Target, a putative enzyme from Acidobacteriota (possibly a single domain of it): MTRSHRSMSANVNQHGATVNETRIRVRYAETDQMGVVYHANHFIWFEVGRVELLRRLGFTYKDMEREDDCFIAVVDARCRYKAPVHYDDEVVVRTYLKHVREKVIHFGYELRRADTGELLAEGETAHIVANAKMKPRALPEKYMNAFRAAVGK

Starting minibinder, 90 residues: MKKKKKELYLKIPLSGFNGINVKNAQQAFLSKIAELYKGDSVSISFPNADDDETLEIKVTFESEDGDFSEEEALKIFKEATEEMIKVLKS

A model of the two together, with the target as the first chain:
């Protein structure tokens, strides 16, 4: 069964970056015996948010990889867990681009409780731009232009 | 106040592995670390991701007030490495 994670609205954070919001309902299978969400789910949720942010900007991983030989490979990932997430909670993943460089892309993430706005976790990932053989390459210009606009400089 | 930091590092030569599996192996490592770690924060870095001859991995576990032993950190790191290697061999 596919969990709902579609974007709710376009927002801009305090630094002018485009923020994509993805809502997720936490399912029992995602929790331990005490109903607390496993830490692994946070990185999965971050990935969902990242995919949806790119889609909002007009791109999919599939098209980038197949049409431009352009892969975004994780090189750093960090999560700070602030409060527990429980079965049947509804959470919002707020995803944005922190920085974009010729060959490096940084994403930021906030996980918030949908009804109260409580910060549940925050995270960051950094990615290299590479070809299928994992050799670094420059981010093609069409992606660079869109990403720079989304960073909100 | 009692913030504890555990850093672990590994470097794996990529010779003999399928190059296209490296991305999937990195993801498998990330997922396994996150599955097993229960502390306050975790950072995972692949410092030489642009090097097609080696894969370097650095993990930093950080826990405020929690008790997270060096033995537990090594166990988690070892299990994540084993999962990654399974993907590299596939």
């Amino acid at each position: 069964m596919t969990r709902s994670h579609r974007s709710m609205s376009a927002n801009v954070n305090q630094h002018g970056a485009t923020v994509n919001e993805t809502r997720i309902r936490v399912r029992y299978a995602e929790t331990d015996q005490m109903g607390v969400v496993y830490h692994a789910n946070h990185f999965i949720w971050f990935e969902v948010g990242r995919v949806e942010l790119l889609r909002r900007l007009g791109f999919t991983y599939k098209d980038m990889e197949r049409e431009d030989d352009c892969f975004i490979a994780v090189v750093d990932a960090r999560c700070r867990y602030k409060a527990p997430v429980h079965y049947d909670d509804e959470v919002v993943v707020r995803t944005y681009l922190k920085h974009v460089r010729e060959k490096v892309i940084h994403f930021g993430y906030e996980l918030r409780r949908a009804d109260t706005g409580e910060l549940l976790a925050e995270g960051e990932t950094a990615h290299i731009v590479a070809n299928a053989k994992m050799k670094p390459r420059a981010l093609p210009e069409k992606y660079m232009n869109a990403f720079r606009a989304a960073v909100g400089k | 106040m009692k913030k504890k930091k555990k850093e672990l590092y590994l470097k794996i030569p990529l010779s003999g592995f399928n190059g296209i599996n490296v991305k999937n192996a990195q993801q498998a490592f990330l997922s396994k670390i996150a599955e097993l770690y229960k502390g306050d924060s975790v950072s995972i870095s692949f410092p030489n991701a642009d090097d097609d001859e080696t894969l370097e991995i650095k993990v930093t576990f950080e826990s405020e007030d929690g008790d997270f032993s060096e033995e537990e950190a090594l166990k988690i790191f070892k299990e994540a490495t084993e999962e990654m290697i399974k993907v590299l061999k596939s």

The site centres on the target strand from F71 to Y81, flanked by a helix carrying F43 and I44 and by loops around A40 and M134. The binder pairs its second strand with the target's, backbone to backbone, and lays its first helix alongside. All structures and binding effects here are computed predictions, not measurements.

## Mutant 1

F46->I is predicted to bind more weakly than the start. Binder F46 packs against target V74 and V75 and hydrogen-bonds to the V75 backbone. The mutant cannot be placed reliably, so I can only infer that the smaller, branched isoleucine fits this patch less well.

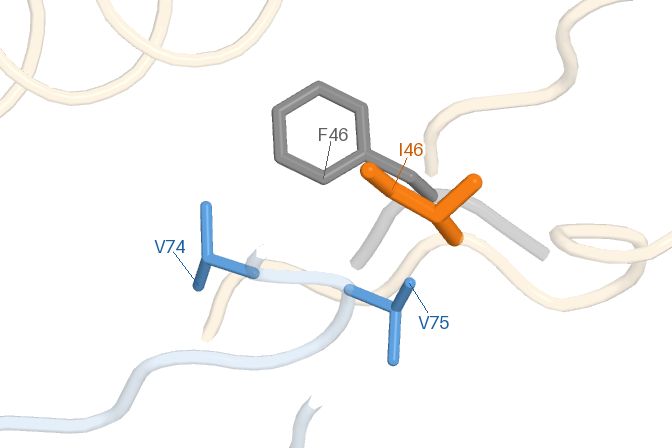
Binder F46->I beside target V74 and V75, with the old side chain gray, the new one orange and the target blue. These views use one predicted model apiece and draw its polar contacts as dashes; the text counts only contacts that most of the models share.

## Mutant 2

S31->N with S41->E scores above the start and becomes the running best. Like the serine, binder E41 lies against target R80, but its charge adds a salt bridge. Binder position 31 goes from grazing target A40 to grazing I44, and the bridge from binder E62 to target R78 disappears. The new charge pair is a plausible cause, though neither mutation is isolated.

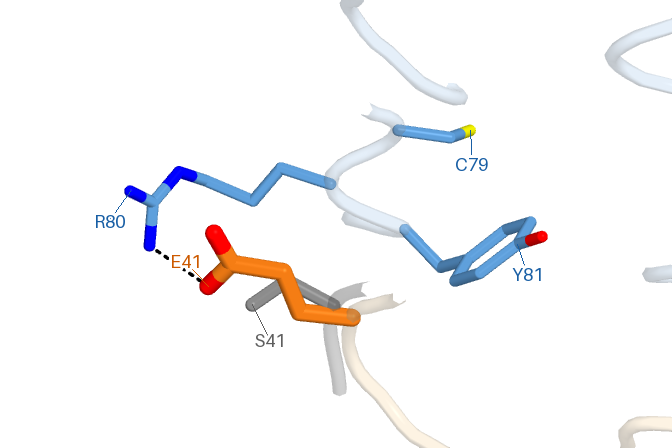
Binder S41->E with target C79, R80 and Y81.

## Mutant 3

Together, I20->L, A34->V and F46->Y make a far poorer predicted binder than the running best. No dependable pose emerges. All three alter packing residues: binder I20 against target F71, A34 against A40 and F43, and F46 against V74 and V75. Any could be responsible.

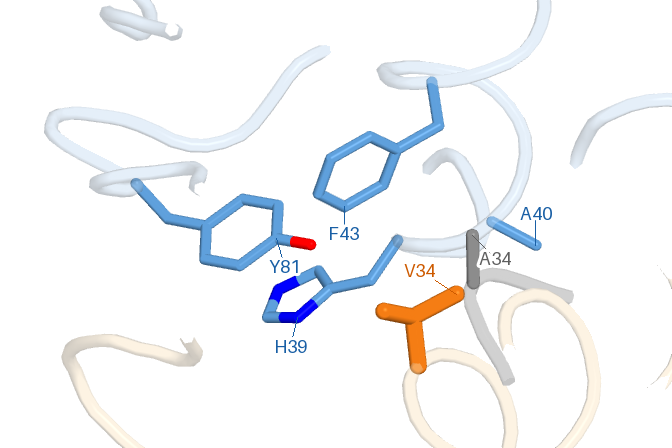
Binder A34->V with target H39, A40, F43 and Y81.

## Mutant 4

The combination G19->V, K23->Q and S43->G is predicted to bind more tightly and takes over as the running best. Binder V19 packs against target F71, A132 and M134, where glycine made little contact. Q23 gives up the lysine's salt bridge to target E65, and binder position 43 only skims the target before and after. Covering the hydrophobic patch may help, but the credit belongs to the set.

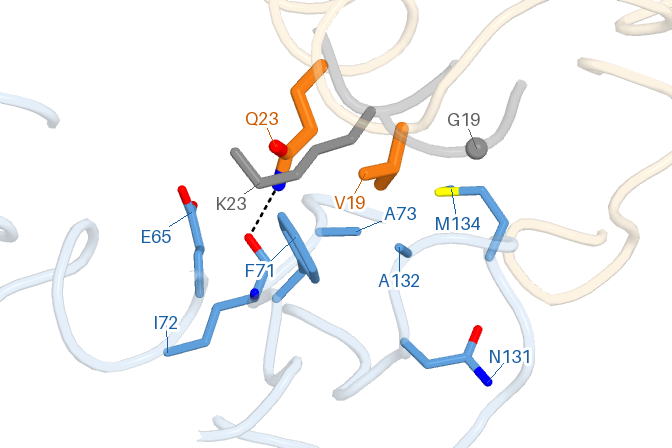
Binder K23->Q and G19->V with target E65, F71, I72, A73, N131, A132 and M134.

## Mutant 5

V42->F scores below the running best. The phenylalanine keeps the valine's packing with target F43 and Y81 and its backbone bond to C79, but binder E41 and E62 lose the salt bridges they now make to target R78. Perhaps the bulky ring disturbs how the strand sits.

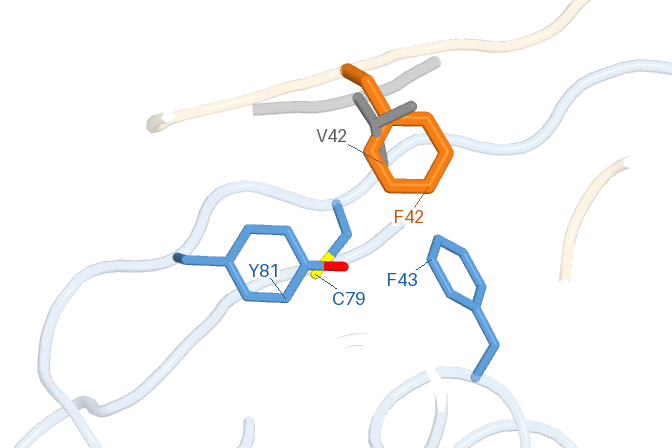
Binder V42->F with target F43, C79 and Y81.

## Mutant 6

V19->G, K38->R and G43->E together score about level with the running best, which stays. Binder position 19 loses its hydrophobic packing, while R38 gains a salt bridge to target D32. Binder E43 bridges to target R78 but sits near the like-charged D76, and binder E62 loses its own R78 bridge. Gains and losses may cancel.

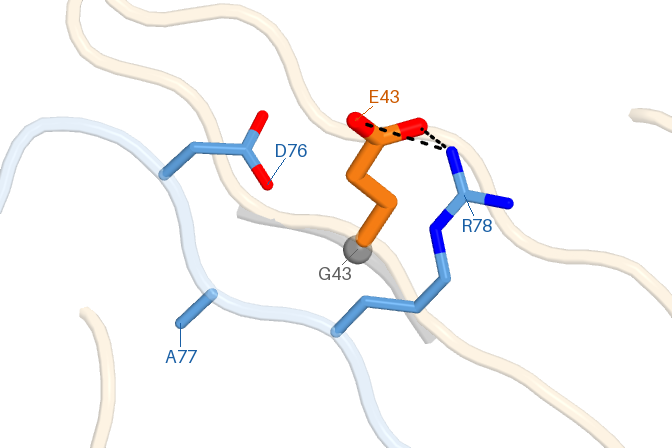
Binder G43->E with target D76, A77 and R78.

## Mutant 7

Q26->Y is predicted to bind far worse than the running best. Binder Q26 rests on target V74, whereas the tyrosine packs against V75 and D76 and hydrogen-bonds to D76 and R78. Those contacts belong to a different pose, suggesting that the original arrangement cannot accommodate the ring.

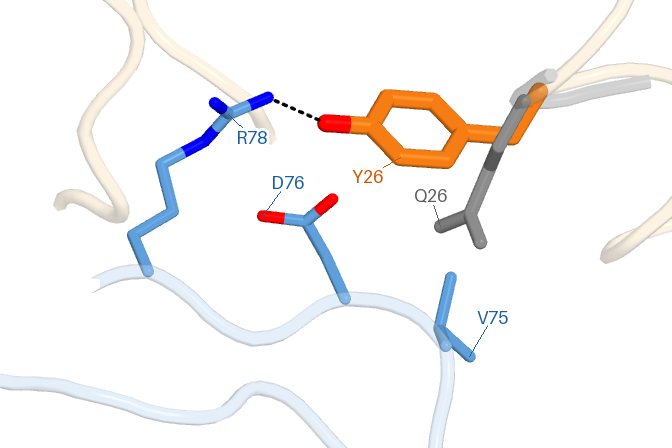
Binder Q26->Y with target V75, D76 and R78, the old binder overlaid on the new pose.

## Mutant 8

Pairing D40->E with G43->S gives a poorer predicted binder than the running best. Binder position 40 keeps its backbone bond to target Y81, and S43 gains a hydrogen bond to target R78. Meanwhile, binder E62 loses its R78 bridge and V42 loses its packing on target Y81. Those losses may outweigh the gain, but I cannot assign them to either mutation.

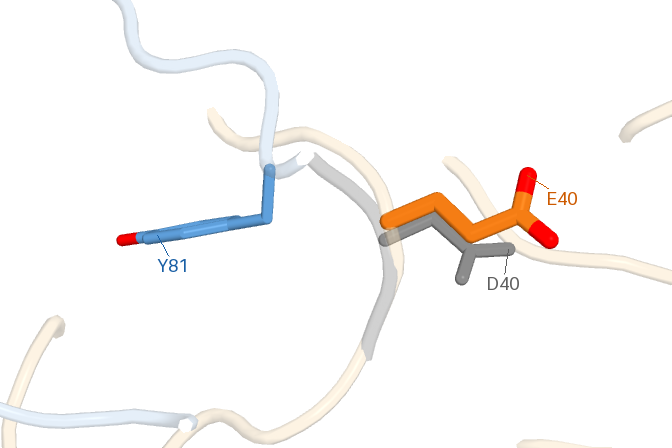
Binder D40->E beside target Y81.

## Mutant 9

A34->G is predicted to bind better and is carried forward. The binder's alanine packs against target H39, A40 and F43, while glycine only brushes A40 and Y81. Elsewhere, binder I44 now packs on target F43, and binder V22 on target M134. Removing the methyl group may let the binder settle more closely.

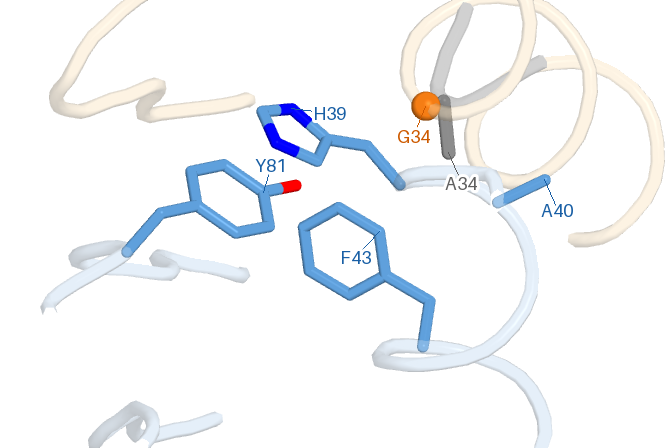
Binder A34->G with target H39, A40, F43 and Y81.

## Mutant 10

D52->N scores above the running best and replaces it. Binder position 52 still packs on target M134, but trades a salt bridge with K135 for a hydrogen bond to the K133 backbone. Unlike aspartate, asparagine can donate a side-chain hydrogen bond, which may be worth more here than a bridge to a flexible lysine.

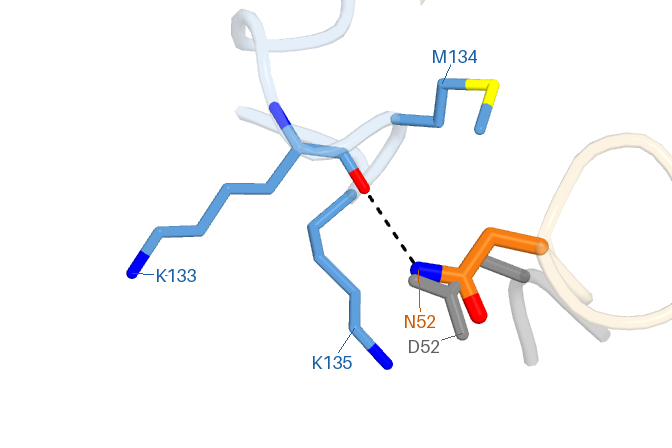
Binder D52->N with target K133, M134 and K135.

## Mutant 11

With K6->I, Q23->K and G43->S, predicted binding is essentially unchanged, and the running best stays. Binder position 6 has no consistent target contact, and 43 remains marginal. Binder Q23 packs on target F71 and bonds to the I72 backbone; lysine instead bridges to E65 and packs on I72 and A73. That looks like an even trade, although binder E62 also loses its bridge to target R78.

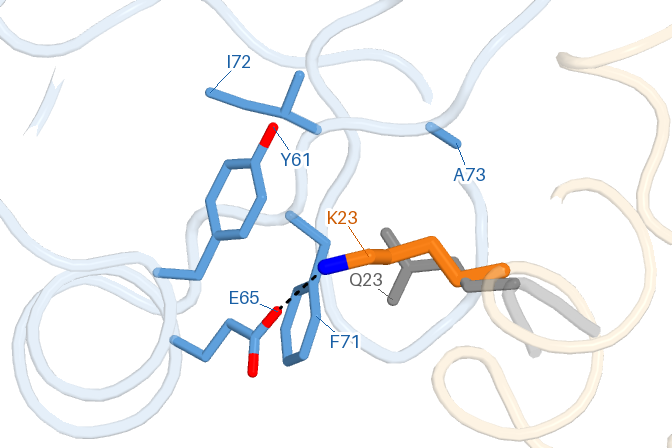
Binder Q23->K with target Y61, E65, F71, I72 and A73.

## Mutant 12

N31->V is predicted to bind more weakly than the running best. By now binder N31 packs on target I44 and makes a hydrogen bond with N41 involving the backbone; valine merely grazes A40. Backbone bonds appear near target H39, but binder Q23, Q27 and L30 lose packing on target F71, E47 and V74, respectively. The asparagine seems to help seat the helix.

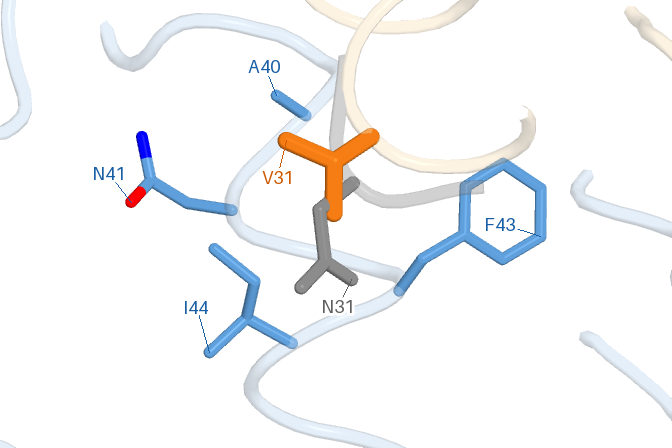
Binder N31->V with target A40, N41, F43 and I44.

## Mutant 13

V42->Q scores far below the running best. Glutamine keeps the valine's contacts and adds a hydrogen bond to target Y81, yet binder Y37 loses its packing there and E41 loses its hold on target R78. As with phenylalanine, a longer side chain probably unsettles the strand, and a polar amide is also ill suited to these aromatic neighbours.

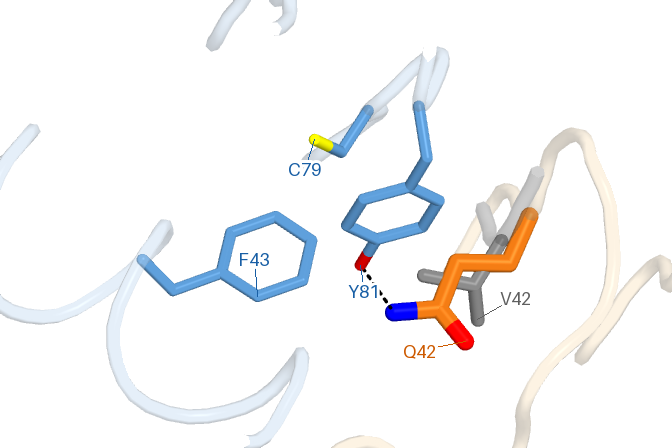
Binder V42->Q with target F43, C79 and Y81.

## Mutant 14

D50->S is a poorer predicted binder than the running best. Binder D50 rests against target P136, while serine finds no lasting partner. Backbone bonds form near target H39, but the binder's helix loses packing on target F71, E47 and F43. This loop contact may help position the whole binder.

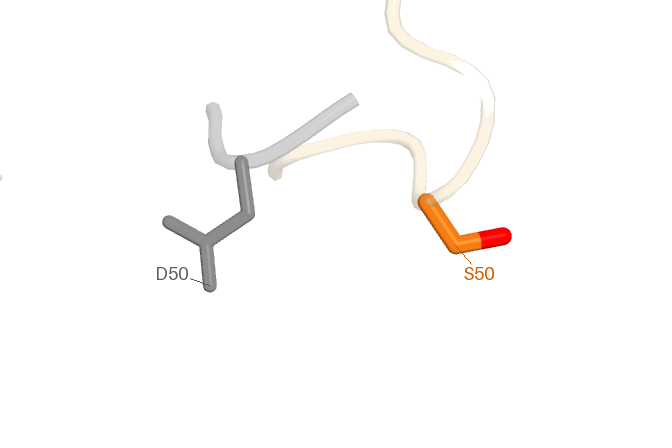
Binder D50->S, the old binder overlaid on the new pose, with no target residue near enough to draw.

## Mutant 15

Combining Q23->E, L30->D and I44->A is predicted to bind far more weakly than the running best. The complex cannot be modelled with confidence. Binder L30 covered target F43, V74 and A77, and binder I44 also packed on F43, so adding charge and removing bulk here is probably costly. E23 could also repel target E65, but the effects cannot be separated.

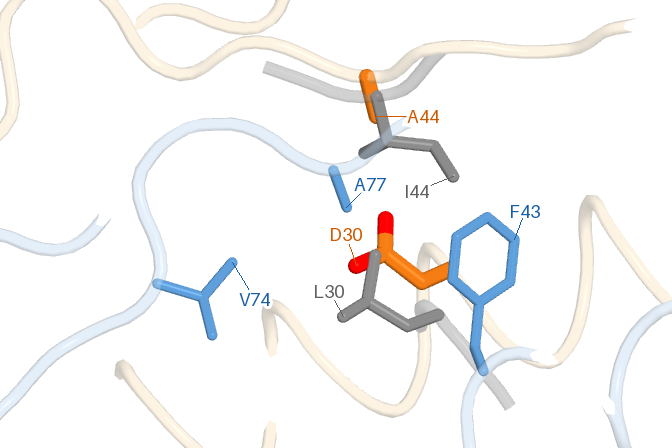
Binder I44->A and L30->D with target F43, V74 and A77.

## What this target wants

The best design overall is mutant 10, which scores far above the start and has a confidently predicted interface. It carries G19->V, K23->Q, S31->N, A34->G, S41->E, S43->G and D52->N.

Final sequence: MKKKKKELYLKIPLSGFNVINVQNAQQAFLNKIGELYKGDEVGISFPNADDNETLEIKVTFESEDGDFSEEEALKIFKEATEEMIKVLKS

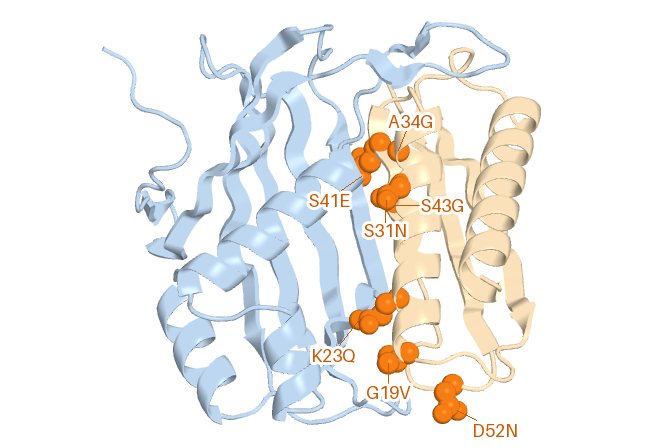
The final complex, target pale blue and binder pale orange, with side chains that differ from the start as orange spheres.

The predictions favor a strand pairing in which binder positions 40, 42, 44 and 46 hydrogen-bond to the backbone of target Y81, C79, A77 and V75. Around it they favor hydrophobic cover for target F43, V74 and Y81, supplied by binder L30, a compact V42, I44 and an aromatic F46. Binder V19, I20 and V22 cover the target's F71 and M134 patch, though V19 is never tested alone.

At the edges, single mutations support glycine at binder position 34, asparagine at 31 and 52, and aspartate at 50. Binder E41 and E62 complement target R78, while position 23 appears to accept glutamine or lysine.

The predictions argue against isoleucine at binder position 46, tyrosine at 26, larger or polar residues at 42 and, less certainly, charge at 30. An added hydrogen bond is a poor bargain here when it costs the surrounding packing.